# Minibinder variants against a polymerase nucleotidyl transferase domain protein

The target is a polymerase nucleotidyl transferase domain-containing protein from Alphaproteobacteria.

Target sequence: MDAQTILAILRSHQAELTEAGVIHAGLFGSAARGESGPGSDIDIDILVEFAPGQPADVFAYAGLKAQVAALLPGRVDVIDRDAMRPAVRSRVLRDLQSAF

Starting binder sequence: MSKKKKRKWSKEEVERRYNELMERLRRKYEHLLPEDEDFYDFVRELAPKRGFRLEEDLERVLNAEDPEEKFRQFAAAMISMVRDAFYGEEEEEQ

This is the structural model for those sequences.
Amino acid sequence: MDAQTILAILRSHQAELTEAGVIHAGLFGSAARGESGPGSDIDIDILVEFAPGQPADVFAYAGLKAQVAALLPGRVDVIDRDAMRPAVRSRVLRDLQSAF
Amino acid sequence: MSKKKKRKWSKEEVERRYNELMERLRRKYEHLLPEDEDFYDFVRELAPKRGFRLEEDLERVLNAEDPEEKFRQFAAAMISMVRDAFYGEEEEEQ
Repeated sequence: MDAQTILAILRSHQAELTEAGVIHAGLFGSAARGESGPGSDIDIDILVEFAPGQPADVFAYAGLKAQVAALLPGRVDVIDRDAMRPAVRSRVLRDLQSAF
Repeated sequence: MSKKKKRKWSKEEVERRYNELMERLRRKYEHLLPEDEDFYDFVRELAPKRGFRLEEDLERVLNAEDPEEKFRQFAAAMISMVRDAFYGEEEEEQ
């Protein structure tokens, strides 16, 4: 599955994700760079940003990230932009392709 | 009918489960911090920024209709947050 297809799937769920507090979502990592290995499992790395004060219920936090991951096939990591340490976040942002 | 009633936990059980969770996370991630930085202090600083209210959250577990399920949700949230804080430092070593 290529980057544009992944981004399209994320965009098609924008209203649902925004309702849950996800104000930005994008693709990064090897899939964003088109660097899937030969015969590889595709690792899909999704960066999400939550609105201030979101998610409103911390007990739902992991479930919301799992909800995003379930939209996509393969091994999907959903990463909270604001939990990342600054140095790592800078590297991730260099690869980022935003869906919304 | 009382199909939703679950065994209540003591405050000591909630604290024990929390301490076990924190020790598990420390063992996994502590080596990725600078040597002069304490893992427990790191989490206590990060957690409020991500919406955790640790004492209140654990009290919500204690008072939940199903404390075991409520704690699983709390633990999953904490695990997910800490993993993201160290993203790219552990997974790149795989």

All structures and binding outcomes here are computed predictions, not measurements.

1. Leu33→Val shortens a binder loop residue that only grazes target Arg85. Introducing it decreases predicted affinity, so the starting design remains the current lead. Val33 grazes the same arginine. Contacts shift elsewhere, with binder Arg50 no longer resting on target Asp82 and Ala83, but there are gains too, and no clear cause emerges.

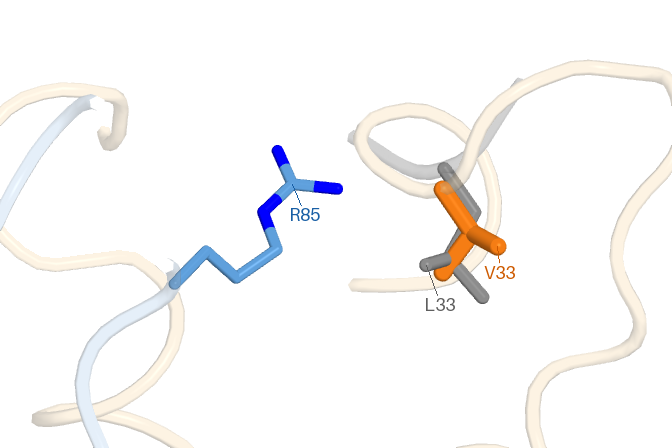
Leu33→Val near target Arg85, with the old side chain in gray, the new one in orange and the target in blue. Only one of the repeated predictions is pictured each time, with dashes for its possible hydrogen bonds; the discussion ignores those that don't recur across predictions.

2. Ala85→Gly removes a methyl group from binder helix 4, at the fringe of target Ala83, Met84 and Arg85. If it is applied, binding is expected to stay about flat, and the change is not kept. Gly85 remains marginally in touch with target Ala83 and Arg85, and the missing methyl probably contributes little.

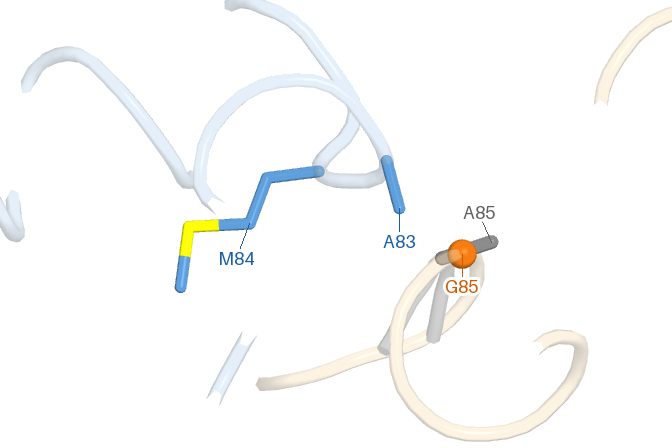
Ala85→Gly beside target Ala83 and Met84.

3. Glu89→Leu replaces a binder loop residue that forms a salt bridge with target Arg85. In this binder, the change does not appreciably alter predicted binding, and the current lead stands. Leu89 lies against target Val88, while binder Glu37 pairs with target Arg85. The hydrophobic contact and the substitute bridge may offset the loss.

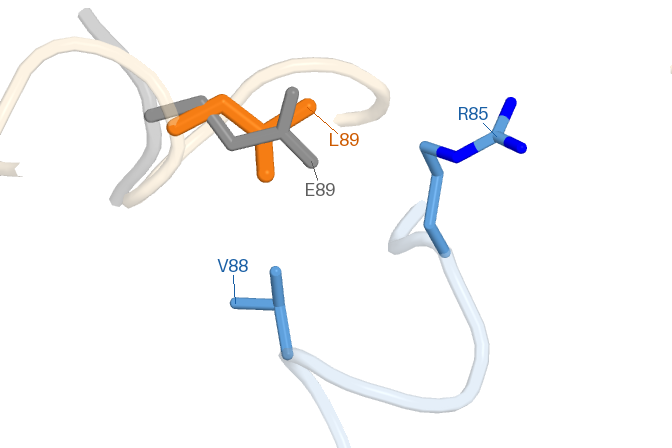
Glu89→Leu with target Arg85 and Val88.

4. Arg50→Gln neutralizes a residue in binder helix 2 that forms a salt bridge with target Asp80 and rests on target Asp82 and Ala83. With this change, modelled binding weakens sharply, so arginine stays. Gln50 retains only the Ala83 contact. The likely cost is the loss of a long, positively charged side chain beside an acidic stretch of the target.

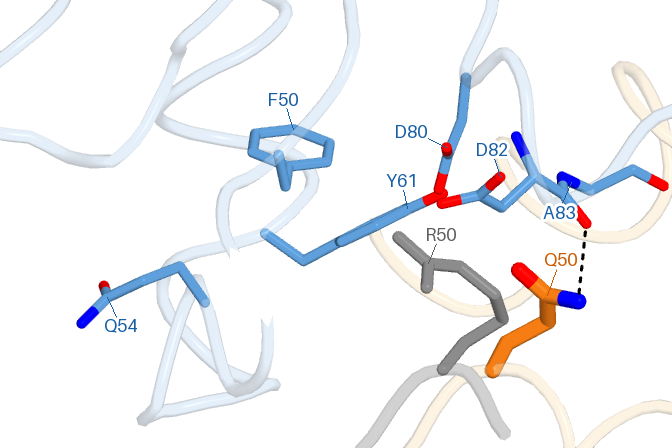
Arg50→Gln among target residues including Asp80, Asp82 and Ala83.

5. Pro34→Asp puts an acid in a binder loop, where proline just brushes target Arg85. Introducing it leaves predicted affinity essentially unchanged, and it is not adopted. Asp34 also just brushes the arginine and forms no salt bridge, which suggests that an opposite charge needs more than loose proximity to help.

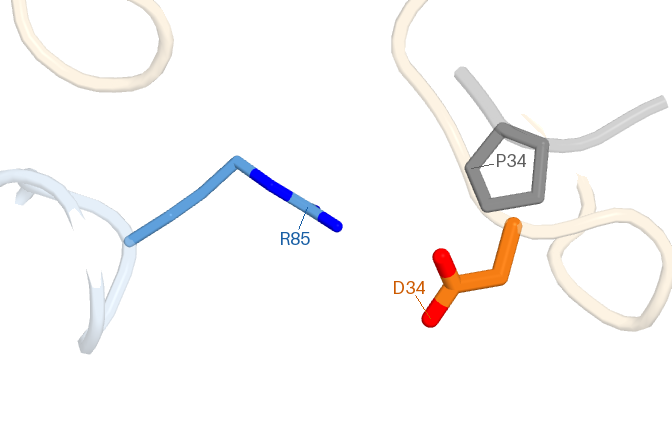
Pro34→Asp near target Arg85.

6. Arg50→Gly removes the binder side chain that pairs with target Asp80 and touches target Asp82 and Ala83. If it is applied, binding is predicted to go down, and the current lead is retained. Gly50 has no lasting contact with the target. Both replacements at this position lose the salt bridge, making that the probable cause, although the contacts do not explain why glycine costs less than glutamine.

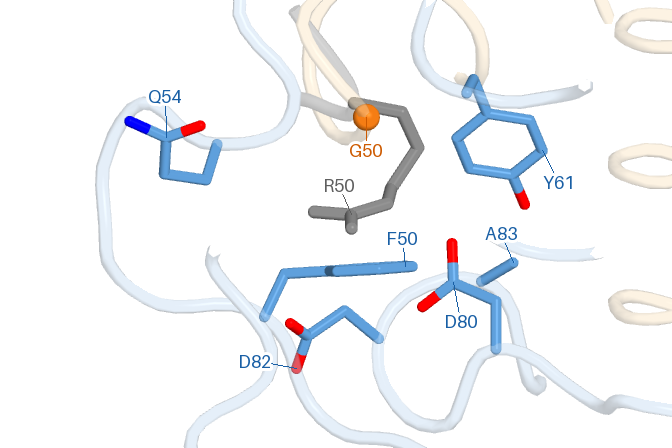
Arg50→Gly with target residues including Tyr61, Asp80, Asp82 and Ala83.

7. Pro34→Met places a flexible hydrophobic side chain at the binder loop position that skims target Arg85. In this binder, it makes no clear difference to computed binding and is set aside. Met34 finds no stable partner on the target. Together with the aspartate variant, this suggests the position is too peripheral to matter much.

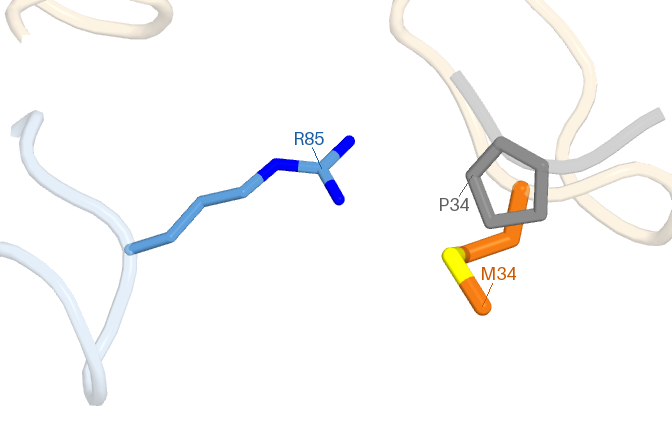
Pro34→Met near target Arg85.

8. Ala77→Gly trims a residue in binder helix 4 that sits against target Val58 and Tyr61. With this change, predicted binding improves, and the variant becomes the current lead. Gly77 only lightly touches target Val58, Tyr61 and Ala62, but binder Phe52 now meets target Tyr61, and binder Asp57 and Phe74 reach target Val58. Glycine usually destabilizes a helix, yet here removing the methyl may let the surrounding side chains settle closer to the target.

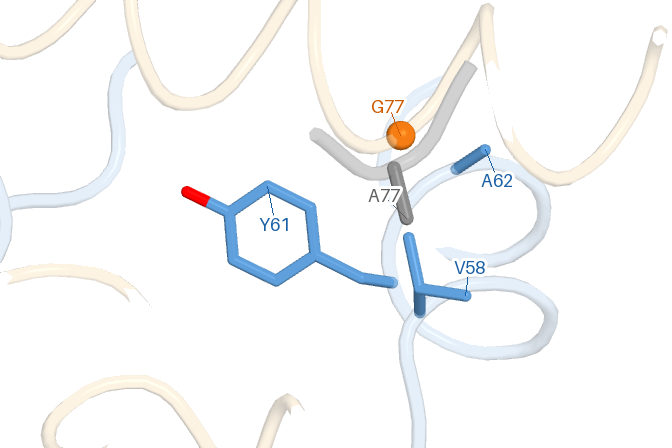
Ala77→Gly facing target Val58, Tyr61 and Ala62.

9. Tyr87→Pro replaces a binder loop aromatic that nestles against target Phe28, Ile79 and Met84. Introducing it into the current lead greatly decreases predicted affinity, so tyrosine stays. Pro87 touches target Met84 and Val88 but loses Phe28 and Ile79. Its small ring probably cannot cover this hydrophobic patch, and it may also constrain the loop.

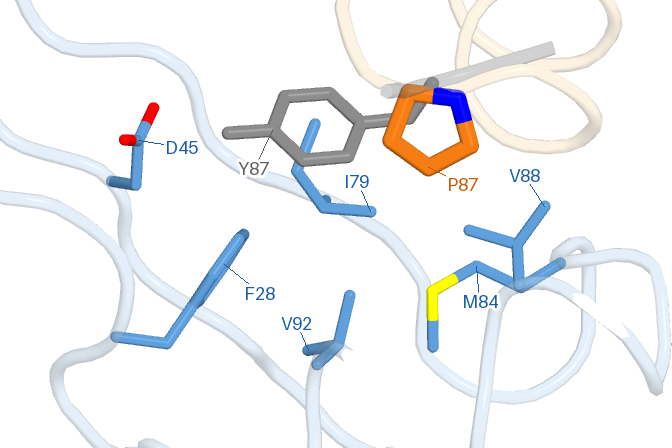
Tyr87→Pro among target residues including Phe28, Ile79, Met84 and Val88.

10. Ala85→Gln lengthens the binder helix 4 residue that makes only glancing contact with target Ala83, Met84 and Arg85. If it is applied, binding is expected to go up, and the current lead now carries Ala77→Gly + Ala85→Gln. Gln85 hydrogen bonds to the backbone of target Ala83. Elsewhere, binder Arg50 gains a hydrogen bond to the backbone of target Gln54, and binder Met81 loses contact with target Tyr61. The gain plausibly comes from the glutamine amide, which makes a side-chain bond that neither alanine nor glycine can offer.

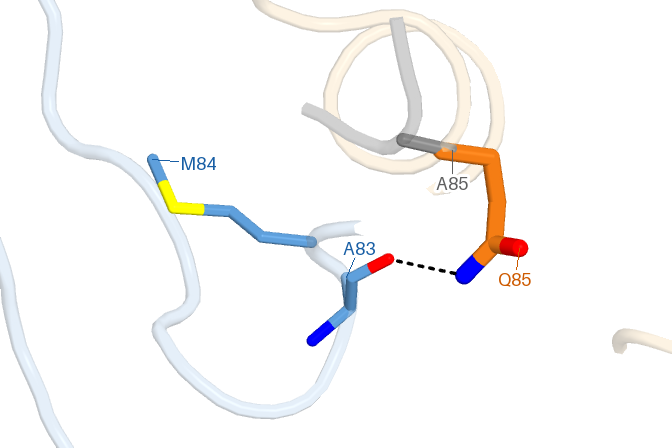
Ala85→Gln beside target Ala83 and Met84.

11. Val61→Ile adds a carbon to a residue in binder helix 3 that leans on target Phe59. In this binder, the change has little effect on modelled binding and is not carried forward. Ile61 meets the same ring and nothing new, so valine seems to supply enough hydrophobic surface already.

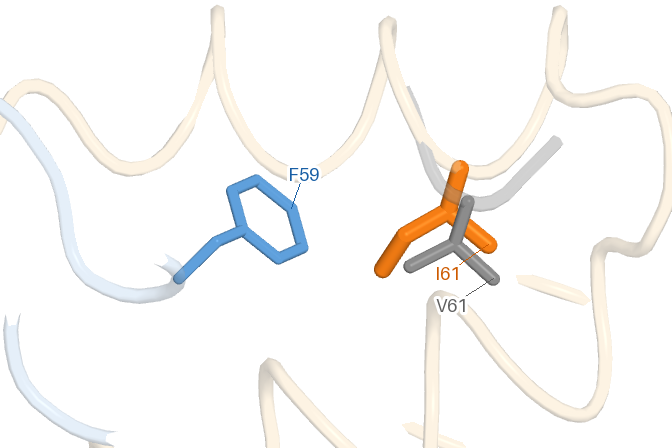
Val61→Ile against target Phe59.

12. Tyr18→Phe removes a hydroxyl from a residue in binder helix 1 that has no persistent target contact. With this change, predicted binding holds steady, and the current lead stands. Phe18 is likewise away from the interface, which probably accounts for the result.

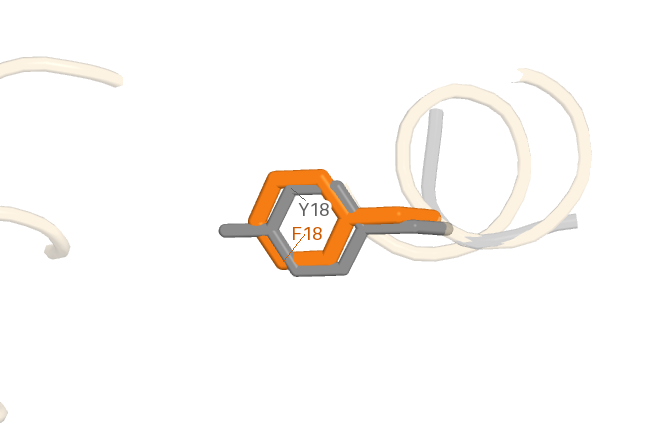
Tyr18→Phe, with no target residue close enough to show.

13. Arg60→Ala truncates a residue in binder helix 3 that forms a salt bridge with target Asp57 and lies along target Phe59. Introducing it leaves computed affinity about the same, and it is not kept. Ala60 still touches Phe59, and binder Met78 gains contact with target Val58, while binder Arg50 loses target Gln54 and Tyr61. This salt bridge appears dispensable, or else the new packing compensates for it.

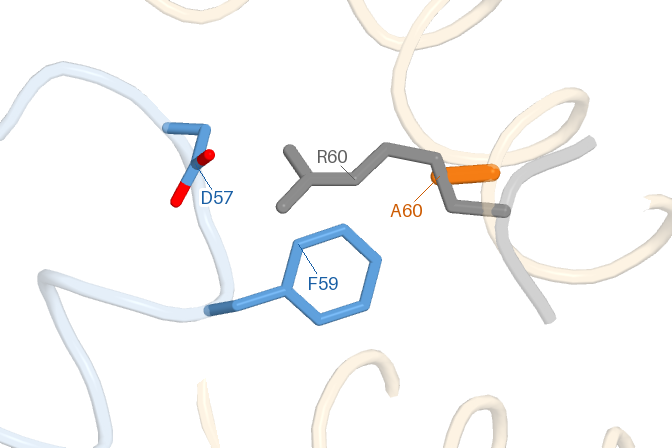
Arg60→Ala with target Asp57 and Phe59.

14. Arg83→Tyr puts an aromatic ring in binder helix 4. On the target, the arginine pairs with Asp77, hydrogen bonds to the Val78 backbone, rests on Ile79 and sits close to the similarly charged Lys65. If the change is applied, binding is predicted to stay roughly flat, so arginine remains. Tyr83 hydrogen bonds to target Asp77 and lies against both it and Ile79. Relief of the repulsion from Lys65 may balance the lost salt bridge and backbone bond.

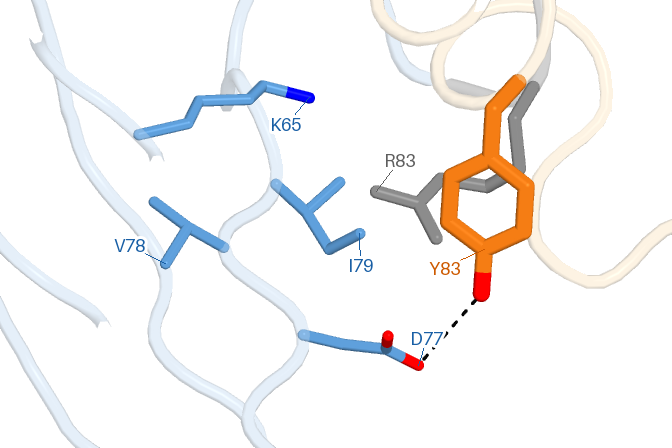
Arg83→Tyr with target Lys65, Asp77, Val78 and Ile79.

15. Tyr87→Arg brings a positive charge to the binder loop position that covers target Phe28, Ile79 and Met84. In this binder, the change reduces predicted binding and is dropped. Arg87 keeps contact with Phe28 and Ile79 and forms salt bridges with target Asp45 and Asp77, but loses Met84. As with proline, incomplete coverage of the hydrophobic patch is a likely cause, and the new bridges may not repay the cost of stripping water from charged groups.

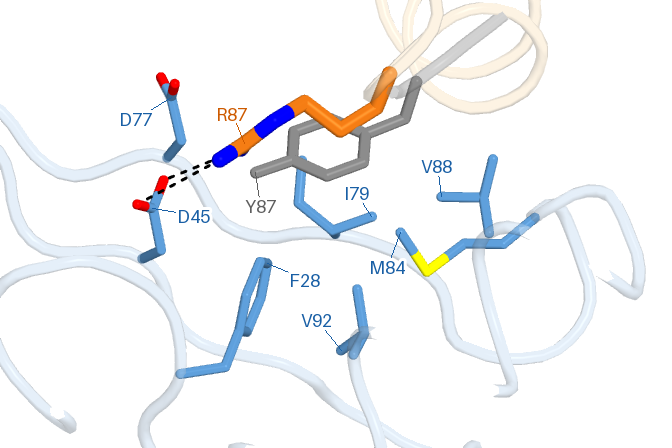
Tyr87→Arg among target residues including Phe28, Asp45, Asp77, Ile79 and Met84.

16. Arg83→His shortens the binder residue that engages target Asp77, Val78 and Ile79 next to target Lys65. With this change, modelled binding holds about steady, and the current lead is unchanged. His83 touches and hydrogen bonds to target Asp77 but gives up Val78 and Ile79. Histidine is mostly uncharged at neutral pH, so it may, like tyrosine, trade lost contacts for less repulsion.

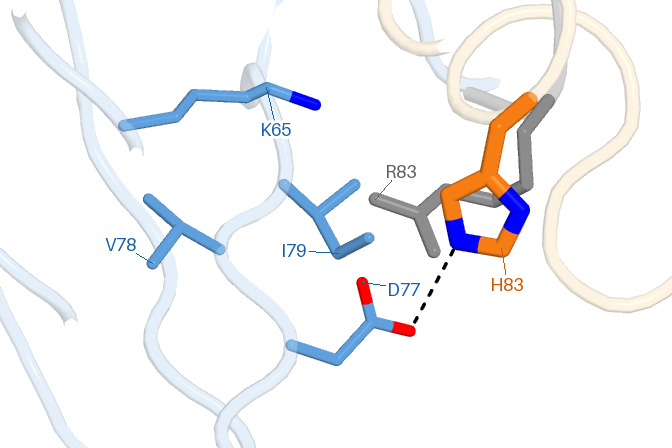
Arg83→His with target Lys65, Asp77, Val78 and Ile79.

The best design overall is the starting binder with Ala77→Gly + Ala85→Gln. It is predicted to bind better than the start, and its interface is modelled with confidence.

Final binder sequence: MSKKKKRKWSKEEVERRYNELMERLRRKYEHLLPEDEDFYDFVRELAPKRGFRLEEDLERVLNAEDPEEKFRQFAAGMISMVRDQFYGEEEEEQ

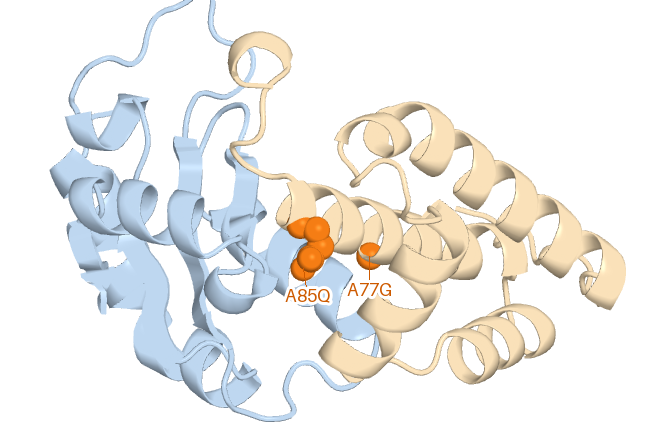
The final complex, with the target in pale blue, the binder in pale orange and Ala77→Gly + Ala85→Gln marked by orange spheres.

The predictions favor a binder that covers two hydrophobic areas of this target and makes polar bonds around them. The first, target Val58, Phe59 and Tyr61, is met by a binder cluster that includes Phe52, Val61 and Phe74. Glycine is preferred over alanine at binder position 77, apparently to let this cluster fit closely, while valine and isoleucine serve equally at 61. The second area, target Phe28, Ile79 and Met84, is best served by the large aromatic tyrosine among the residues tried at binder position 87.

For polar contacts, the predictions favor arginine at binder position 50 to pair with target Asp80, and glutamine at 85 to reach the backbone of target Ala83. Binder position 83 accepts arginine, tyrosine or histidine, each of which bonds to target Asp77. Binder Asp84 pairs with target Lys65 in both the starting and final models, but no variant tests it.

The changes to avoid are replacing binder Arg50 with glutamine or glycine, replacing binder Tyr87 with proline or arginine and, for less evident reasons, shortening binder Leu33 to valine. Salt bridges alone are a poor guide to predicted affinity: those of binder Arg60 and Glu89 can each be lost with little effect, and new ones at position 87 do not make up for the aromatic ring.